# Minibinder edits against an Alphaproteobacteria glutathione peroxidase

The target was glutathione peroxidase from Alphaproteobacteria.

Target sequence: MFTALNTSSSMSAEDLYDLSFNSIDGSQIYLSDFKDKTIVIVNTASFCGFTRQFSGLQNIWEKYKKDGLVVIGIPSNDFNQEAKTNAEVKEFCEINFDVDFVLSETSNVRGQNAHPLFKFLFNNLGPRSVPKWNFYKYIIDKHGVPVNYYSSVTGPESEKFIIAIENELYS

Starting binder sequence: EEDEDLEGLGKPLPGMTKEQSIKKLKKQIKYHNREISKLESDDPDAIELTKIRNVLKRKLKKLQ

Co-folded model of the target and the binder:
């Protein structure tokens, strides 16, 4: 039996689709451009030990983009492992991992100054979803509703992450 | 299977000296210890942070 889960109207798709961020190239990107897509958000850092996950993220995006997957990397220096400029971050990711999924400008991903996208995620997924290290991953369904988060140690090509993505793409 | 990417953790950055790598690893371990101490020992976040911290400690020991 479905329950009255609709009591959290603040978790509506319109809240996500009212948000925007700046791409690493300086242009503004609106989340409303991704209506009807399954969205993966990842807080990243260029100099973290988990940077192999850039390649995994690129691989899953290439595999599933035609089926409606969007991958958005949000670089952050909140854990002191990022380059000082957006140009350096972009160059590092492109040269070392051939990343061509969406990257934002470097942003805060936790704390008082967290980007509104992350505040939206935390409001919907609870305080445990606040990233405690680089490469937390967040899945947002085709209706703009965050459905889960995954910590740094869950690789983007892991079985449980792939199953979660496919559930949102094909169910 | 969910820990498959841990092997790259703690690798020195290109151009970084051994001493710089040791200093970076010590800072990262200190950070993780602090975050772990804020959580209950059976908290899934504490378990995952501990996995990361333990890899960093092993890498630090190899450099010293």

All structures and outcomes here were computed, with a predicted interface score rather than an experiment judging each mutant.

## Around the target's F47 and W133

The first mutant made two edits to the binder: L to R at position 13, in the first loop, and H to F at position 32, in helix 2. L13 had rested against the target's F47, and H32 against its W133. The modelled interface improved, and this mutant became the current lead. R13 kept the F47 contact and added a hydrogen bond to the target's N80 backbone, while F32 stayed on W133 and binder D45 lost its salt bridge to the target's K132. Arginine's long stem can cover a ring while its tip bonds, and phenylalanine is a more hydrophobic partner for tryptophan, so either edit could have helped.

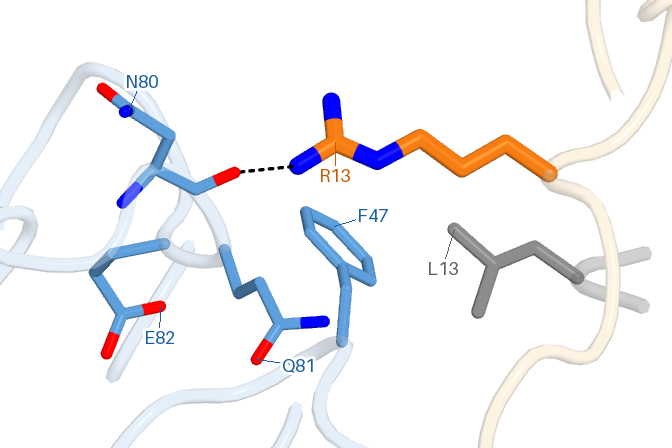
L to R at position 13 beside target F47, N80, Q81 and E82, with the old side chain gray, the new one orange and target residues blue. Dashes in these pictures mark polar contacts in a single prediction; the text follows the consensus of the predictions, so the two can differ.

Next came E to F at position 1 and Y to F at position 31. E1 had no stable contact, whereas Y31, in helix 2, lay on the target's W133 and hydrogen-bonded to its R110 and K132 backbone. The mutant ranked far lower, and the model could not place it reliably. Removing the hydroxyl from a ring with polar neighbours may have been costly, though the terminal edit could also have contributed.

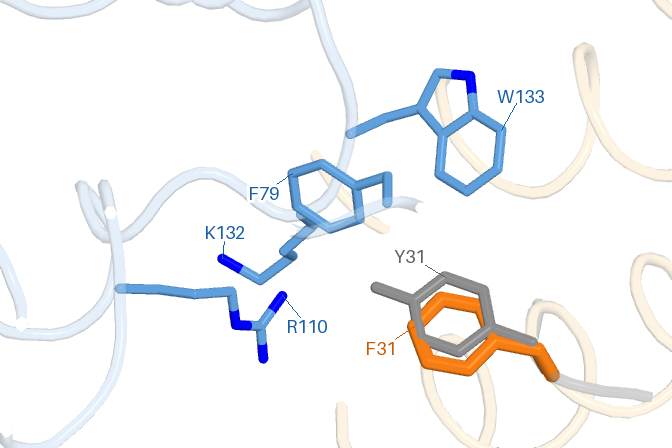
Y to F at position 31, laid onto the earlier pose, with target F79, R110, K132 and W133.

## Binder helices 1 and 3

E to L at position 4 was paired with E to Y at position 48. In helix 1, E4 had touched the target's F50, Q53, V153 and G155; in helix 3, E48 had met its V153 and hydrogen-bonded to its S151. The result was far inferior by the score, with no dependable pose. A bulky ring may have fitted poorly beside S151, but the two edits could not be separated.

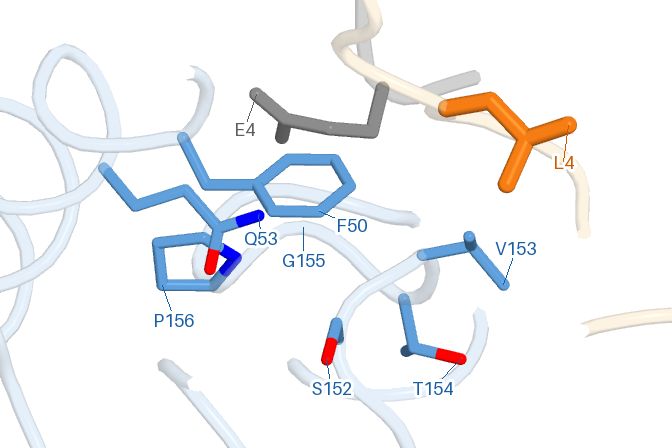
E to L at position 4, with target F50, Q53 and S152 through P156.

Another mutant combined E to M at position 1, previously free of the target, with L to H at position 49, where helix 3 leaned on the target's K132. The modelled interface deteriorated. M1 only grazed the target's K160, H49 still met K132, and binder D45 lost a hydrogen bond to the target's Y149. Histidine may have suited the hydrocarbon stem of lysine less well than leucine, although that edit was not tested alone.

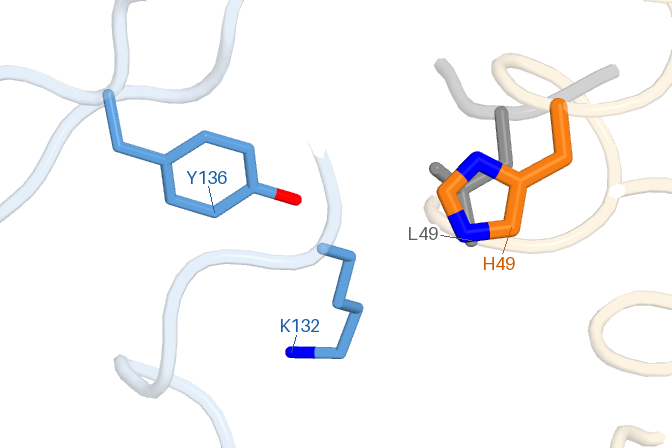
L to H at position 49, with target K132 and Y136.

E to A at position 2 came with E to D at position 4. E2 had sat against the target's like-charged E159, and E4 against the patch around its F50 and V153. The ranking was essentially unchanged. Neither new residue held a contact, so either relief of repulsion offset the lost packing or neither position mattered much.

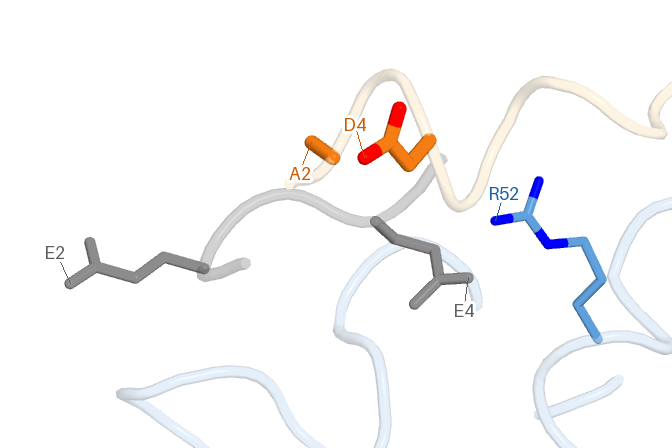
E to D at position 4 and E to A at position 2, with target R52 and the old binder laid onto the new pose.

The next edits were D to Q at position 5, in helix 1, and Q to E at position 28, in helix 2. In the current lead, D5 only brushed the target's R52, and Q28 lay against its W133. This mutant proved superior by the score and took over as the current lead. Q5 reached the target's F50, Q53 and G155, hydrogen-bonding to Q53, as binder E4 withdrew from that patch. E28 kept W133 and gained a hydrogen bond to the target's Q81. Both the longer reach of glutamine and the new acceptor at 28 were plausible contributors.

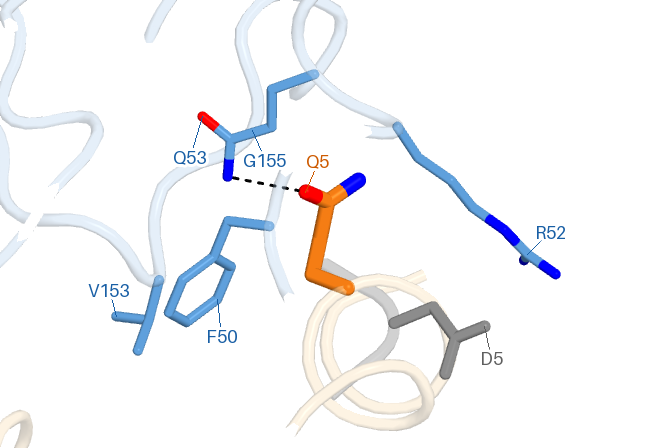
D to Q at position 5, with target F50, R52, Q53, V153 and G155.

## The target's Q81 and the basic patch at R128 and K132

E to R at position 28 was tried with D to E at position 45, in helix 3. E28 had contacted the target's Q81 and W133, while D45 formed a salt bridge with its R128 and a hydrogen bond with its Y149. The mutant fell far lower in rank and yielded no trustworthy pose. Reversing the charge at 28 was the more drastic change and the likelier cause.

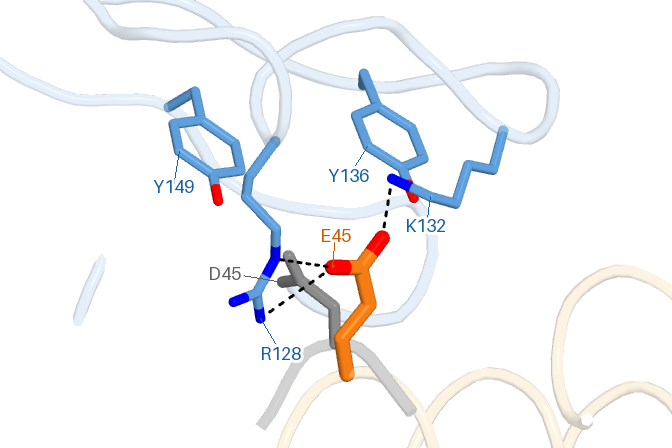
D to E at position 45, with target R128, K132, Y136 and Y149.

A single edit, E to F at position 28, again replaced the side chain that bonded to the target's Q81 and lay on its W133. It was inferior by the score. F28 touched both residues but could not form the hydrogen bond, suggesting that a polar acceptor was worth more here than another ring.

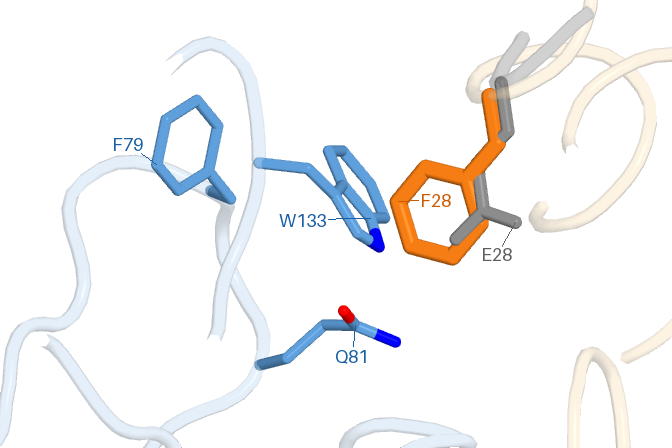
E to F at position 28, with target F79, Q81 and W133.

L to V at position 9, in the first loop, was then combined with D to E at position 45. L9 had covered the target's G49 and F50, and D45 had engaged its R128 and Y149. The modelled interface improved, and both edits were carried forward. V9 kept F50, while E45 formed salt bridges with both R128 and K132, probably thanks to its extra length. Binder E2 and Q5 also reached the target's V153, and binder K24 bonded to its N80 backbone, though binder L49 left K132. Neither edit could take sole credit, but the tolerance of E45 pointed further to R28 as the earlier problem.

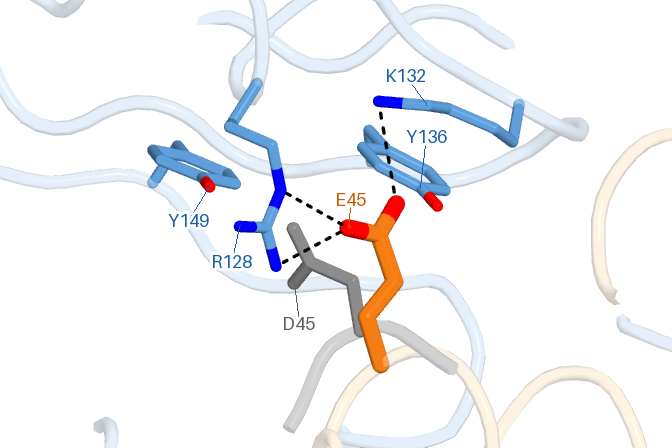
D to E at position 45, shown with target R128, K132, Y136 and Y149.

E to L at position 1 accompanied E to M at position 45. E1 now touched the target's S158, and E45 bridged its R128 and K132. This pair ranked lower. L1 made no lasting contact, M45 settled against the target's Y136 and S151, and binder L49 returned to K132. The added packing apparently did not repay the loss of a negative charge between basic residues, although position 1 may have shared the blame.

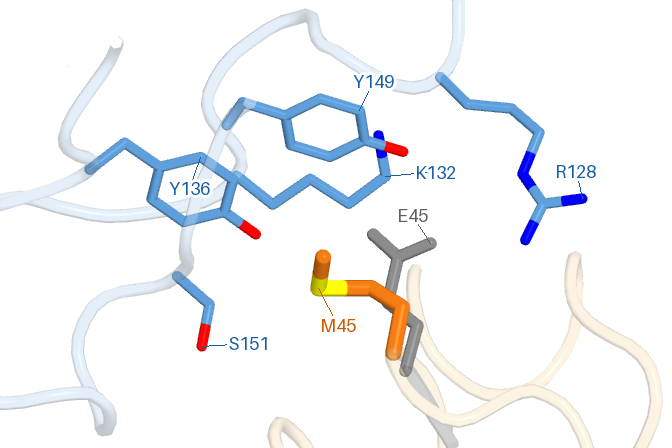
E to M at position 45, with target R128, K132, Y136, Y149 and S151.

E to P at position 7, in helix 1, was tested with E to Y at position 45. Both glutamates had formed salt bridges, E7 with the target's R52 and E45 with its R128 and K132. The modelled interface deteriorated sharply, leaving the binder's placement uncertain. Neither replacement could keep those bridges, and proline may also have disturbed the helix.

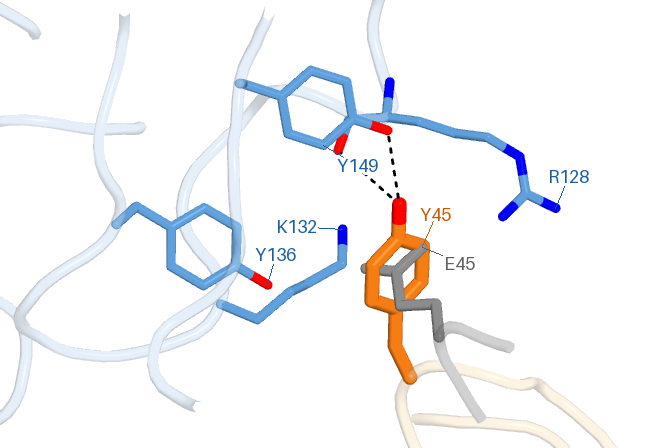
E to Y at position 45, with target R128, K132, Y136 and Y149.

D to Y at position 43 altered the loop before helix 3, where D43 had paired with the target's R128. The score hardly moved, and the current lead stayed. Y43 lay against R128, while binder E45 traded that arginine for a hydrogen bond to the target's Y136. A ring can pack along arginine, which may have compensated for the lost charge pairing.

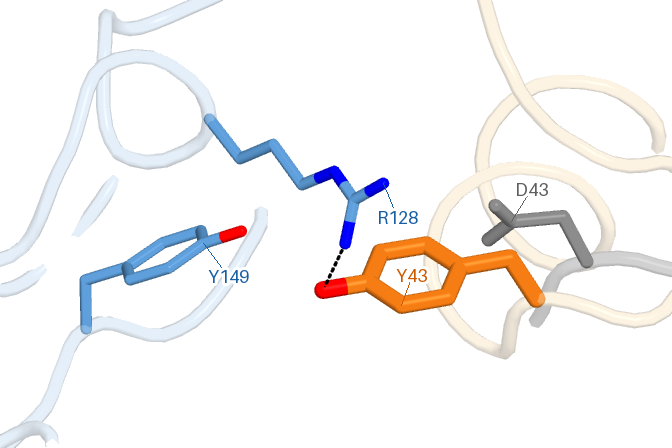
D to Y at position 43, with target R128 and Y149.

## Helix 2 and the rim of the interface

Y to H at position 31 replaced a ring that touched the target's F79 and W133 and hydrogen-bonded to its R110 and K132 backbone. The mutant ranked higher and became the current lead. H31 kept these contacts except the one with R110, which now formed a salt bridge with binder E35. E35 also met K132, and binder E45 exchanged the target's R128 for its Y136. The smaller ring probably made room for E35 while retaining the backbone bond, which phenylalanine's side chain could not have supplied.

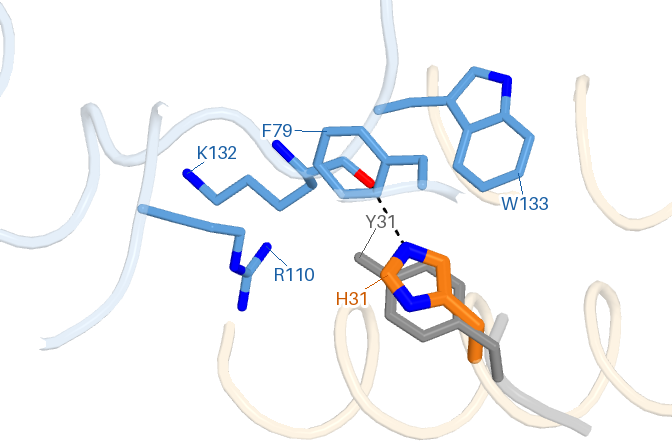
Y to H at position 31, with target F79, R110, K132 and W133.

E to D at position 48 shortened a helix 3 side chain that touched the target's V153, hydrogen-bonded to its S151 and paired with its K160. The two designs were about level by the score. D48 kept S151 and V153 but lost K160, so that salt bridge appeared dispensable.

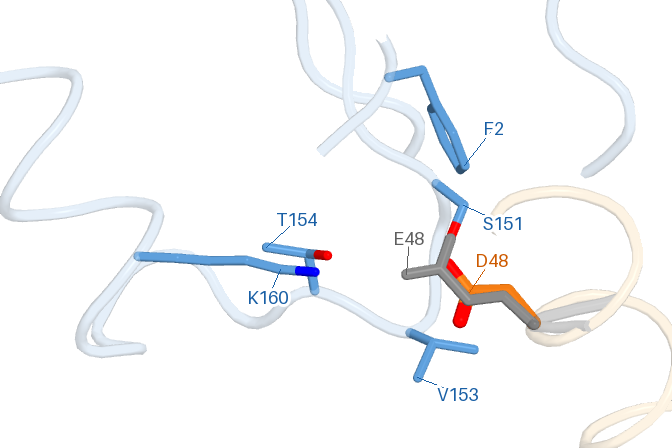
E to D at position 48, with target F2, S151, V153, T154 and K160.

Q to E at position 20 and K to R at position 24 both fell in helix 2. Q20 had stood clear of the target, and K24 only skimmed its N80 and Q81. The modelled interface was much the same. E20 remained out of contact and R24 just grazed the target's F47 and Q81, as would be expected of peripheral positions.

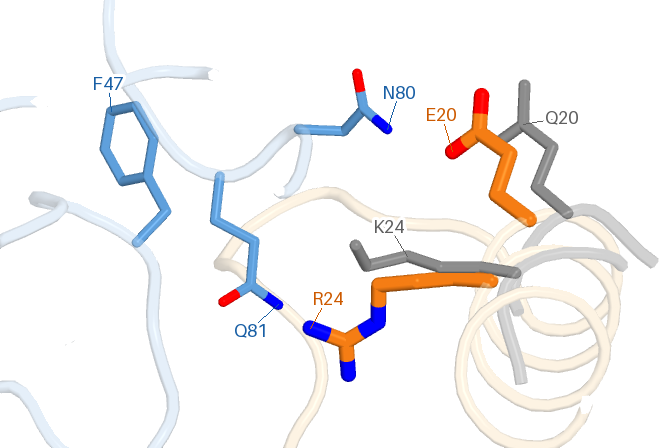
K to R at position 24 and Q to E at position 20, with target F47, N80 and Q81.

Q to E at position 20, where glutamine had no steady partner, was also tried alone. Its rank held steady. E20 found no partner either, which implied that the two previous edits had each been neutral. None of them was kept.

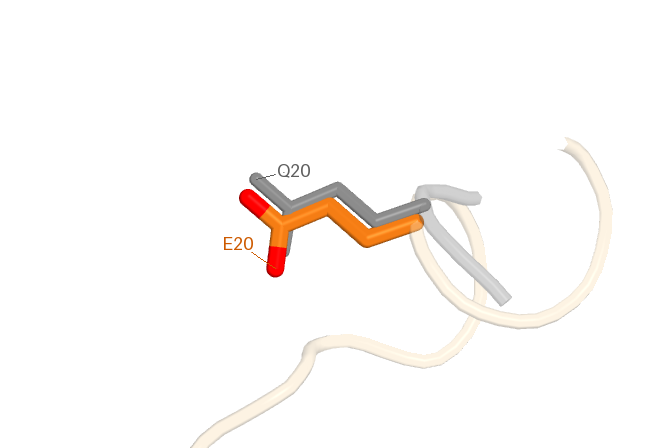
Q to E at position 20, with no target residue near enough to be drawn.

## Contacts with the target's F50 and K132

V to E at position 9 was joined by E to D at position 35. V9 had rested on the target's F50, while E35, in helix 2, paired with its R110 and lay along its K132. The mutant was markedly inferior by the score, and the pose shifted. E9 scarcely reached the target's C48 and T51, and D35 lost its partners. Despite some new contacts elsewhere, binder Q5 and E28 lost their hydrogen bonds to the target's Q53 and Q81. A charge beside F50, an acid too short for R110, or both could have displaced the binder.

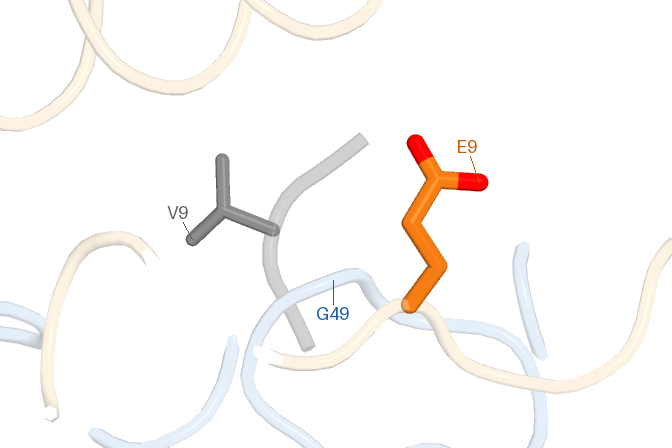
V to E at position 9, with target G49 and the old binder laid onto the new pose.

L to I at position 39 came with E to Y at position 45. L39, after helix 2, had only lightly touched the target's R128; E45 had a salt bridge to its K132 and hydrogen bonds to its Y136 and Y149. This combination ranked much lower. I39 just brushed K132, and Y45 lay along the target's Y149, Y150 and S151, bonding to the Y149 backbone. Binder E40 gained a salt bridge with R128 as binder E48 lost its own with K160. Since position 39 was marginal, losing the acid at 45 seemed the likelier cause.

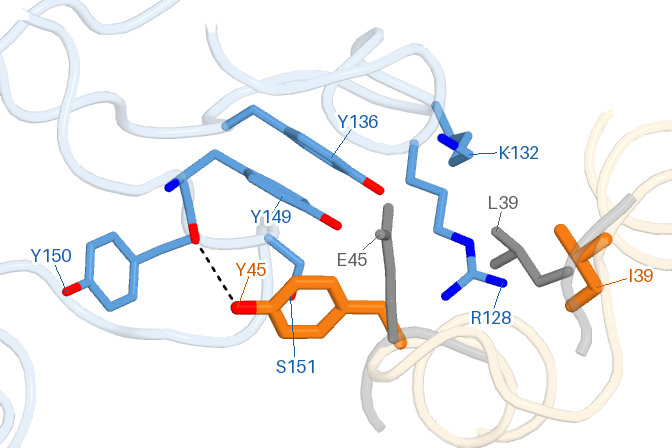
E to Y at position 45 and L to I at position 39, with target R128, K132, Y136, Y149, Y150 and S151.

H to Q at position 31 was paired with E to L at position 45. H31 had contacted the target's F79, W133 and K132 backbone, and E45 its K132, Y136 and Y149. The modelled interface deteriorated greatly, and the binder moved. Q31 stayed on F79 but left W133 and bonded to the target's N80 instead. L45 packed among the target's K132, W133, Y136 and V153, while binder Q5 lost the target's F50 and Q53. Each edit removed a polar link to K132, and either may have unseated the pose.

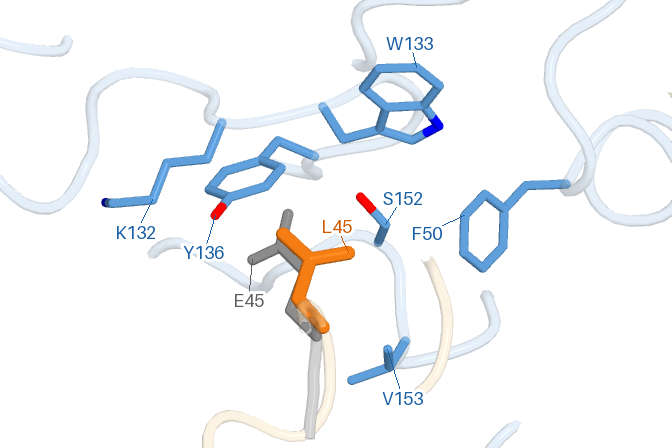
E to L at position 45, with target F50, K132, W133, Y136, S152 and V153 and the old binder laid onto the new pose.

## What the predictions favor

The best design overall was the mutant that introduced H31, which also carried Q5, V9, R13, E28, F32 and E45. It ranked far higher than the start, with a confidently predicted interface.

Final sequence: EEDEQLEGVGKPRPGMTKEQSIKKLKKEIKHFNREISKLESDDPEAIELTKIRNVLKRKLKKLQ

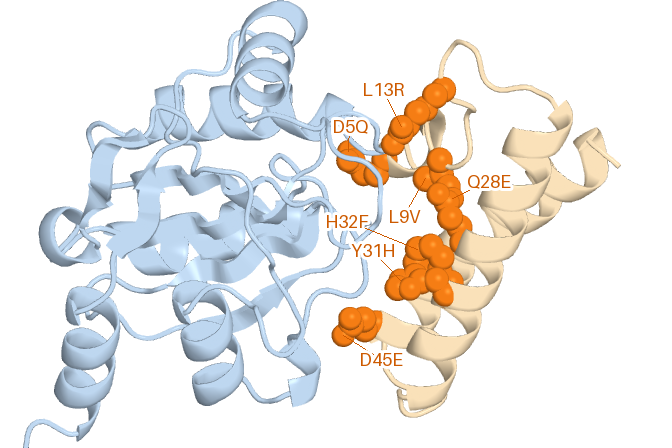
The final complex, with the target pale blue, the binder pale orange and side chains that differ from the start as orange spheres.

The predictions favored covering the target's exposed rings while bonding to their polar neighbours. The target's F50 was met by hydrophobic binder residues L6, V9 and I52, and by Q5, which also bonded to the target's Q53. Binder R13 covered F47 and bonded to the N80 backbone. Around the target's W133, the preferred binder residues were an acceptor for Q81 at position 28, a small hydrogen-bonding ring at 31 and an aromatic at 32. The preferences at 28 and 31 had the firmest support, from single edits.

The target's basic residues were best matched by glutamates: binder E7 for R52, E35 for R110 and E45 for K132, with L49 beside the lysine's stem. Every mutant without an acid at 45 ranked lower, although each carried a second edit. Binder positions 20, 24, 43 and 48 tolerated some change without gain.

The predictions argued against phenylalanine at 28 and, from paired edits only, against arginine at 28, a charge at 9, proline at 7, a shorter acid at 35, phenylalanine or glutamine at 31, tyrosine at 48, histidine at 49 and uncharged side chains at 45.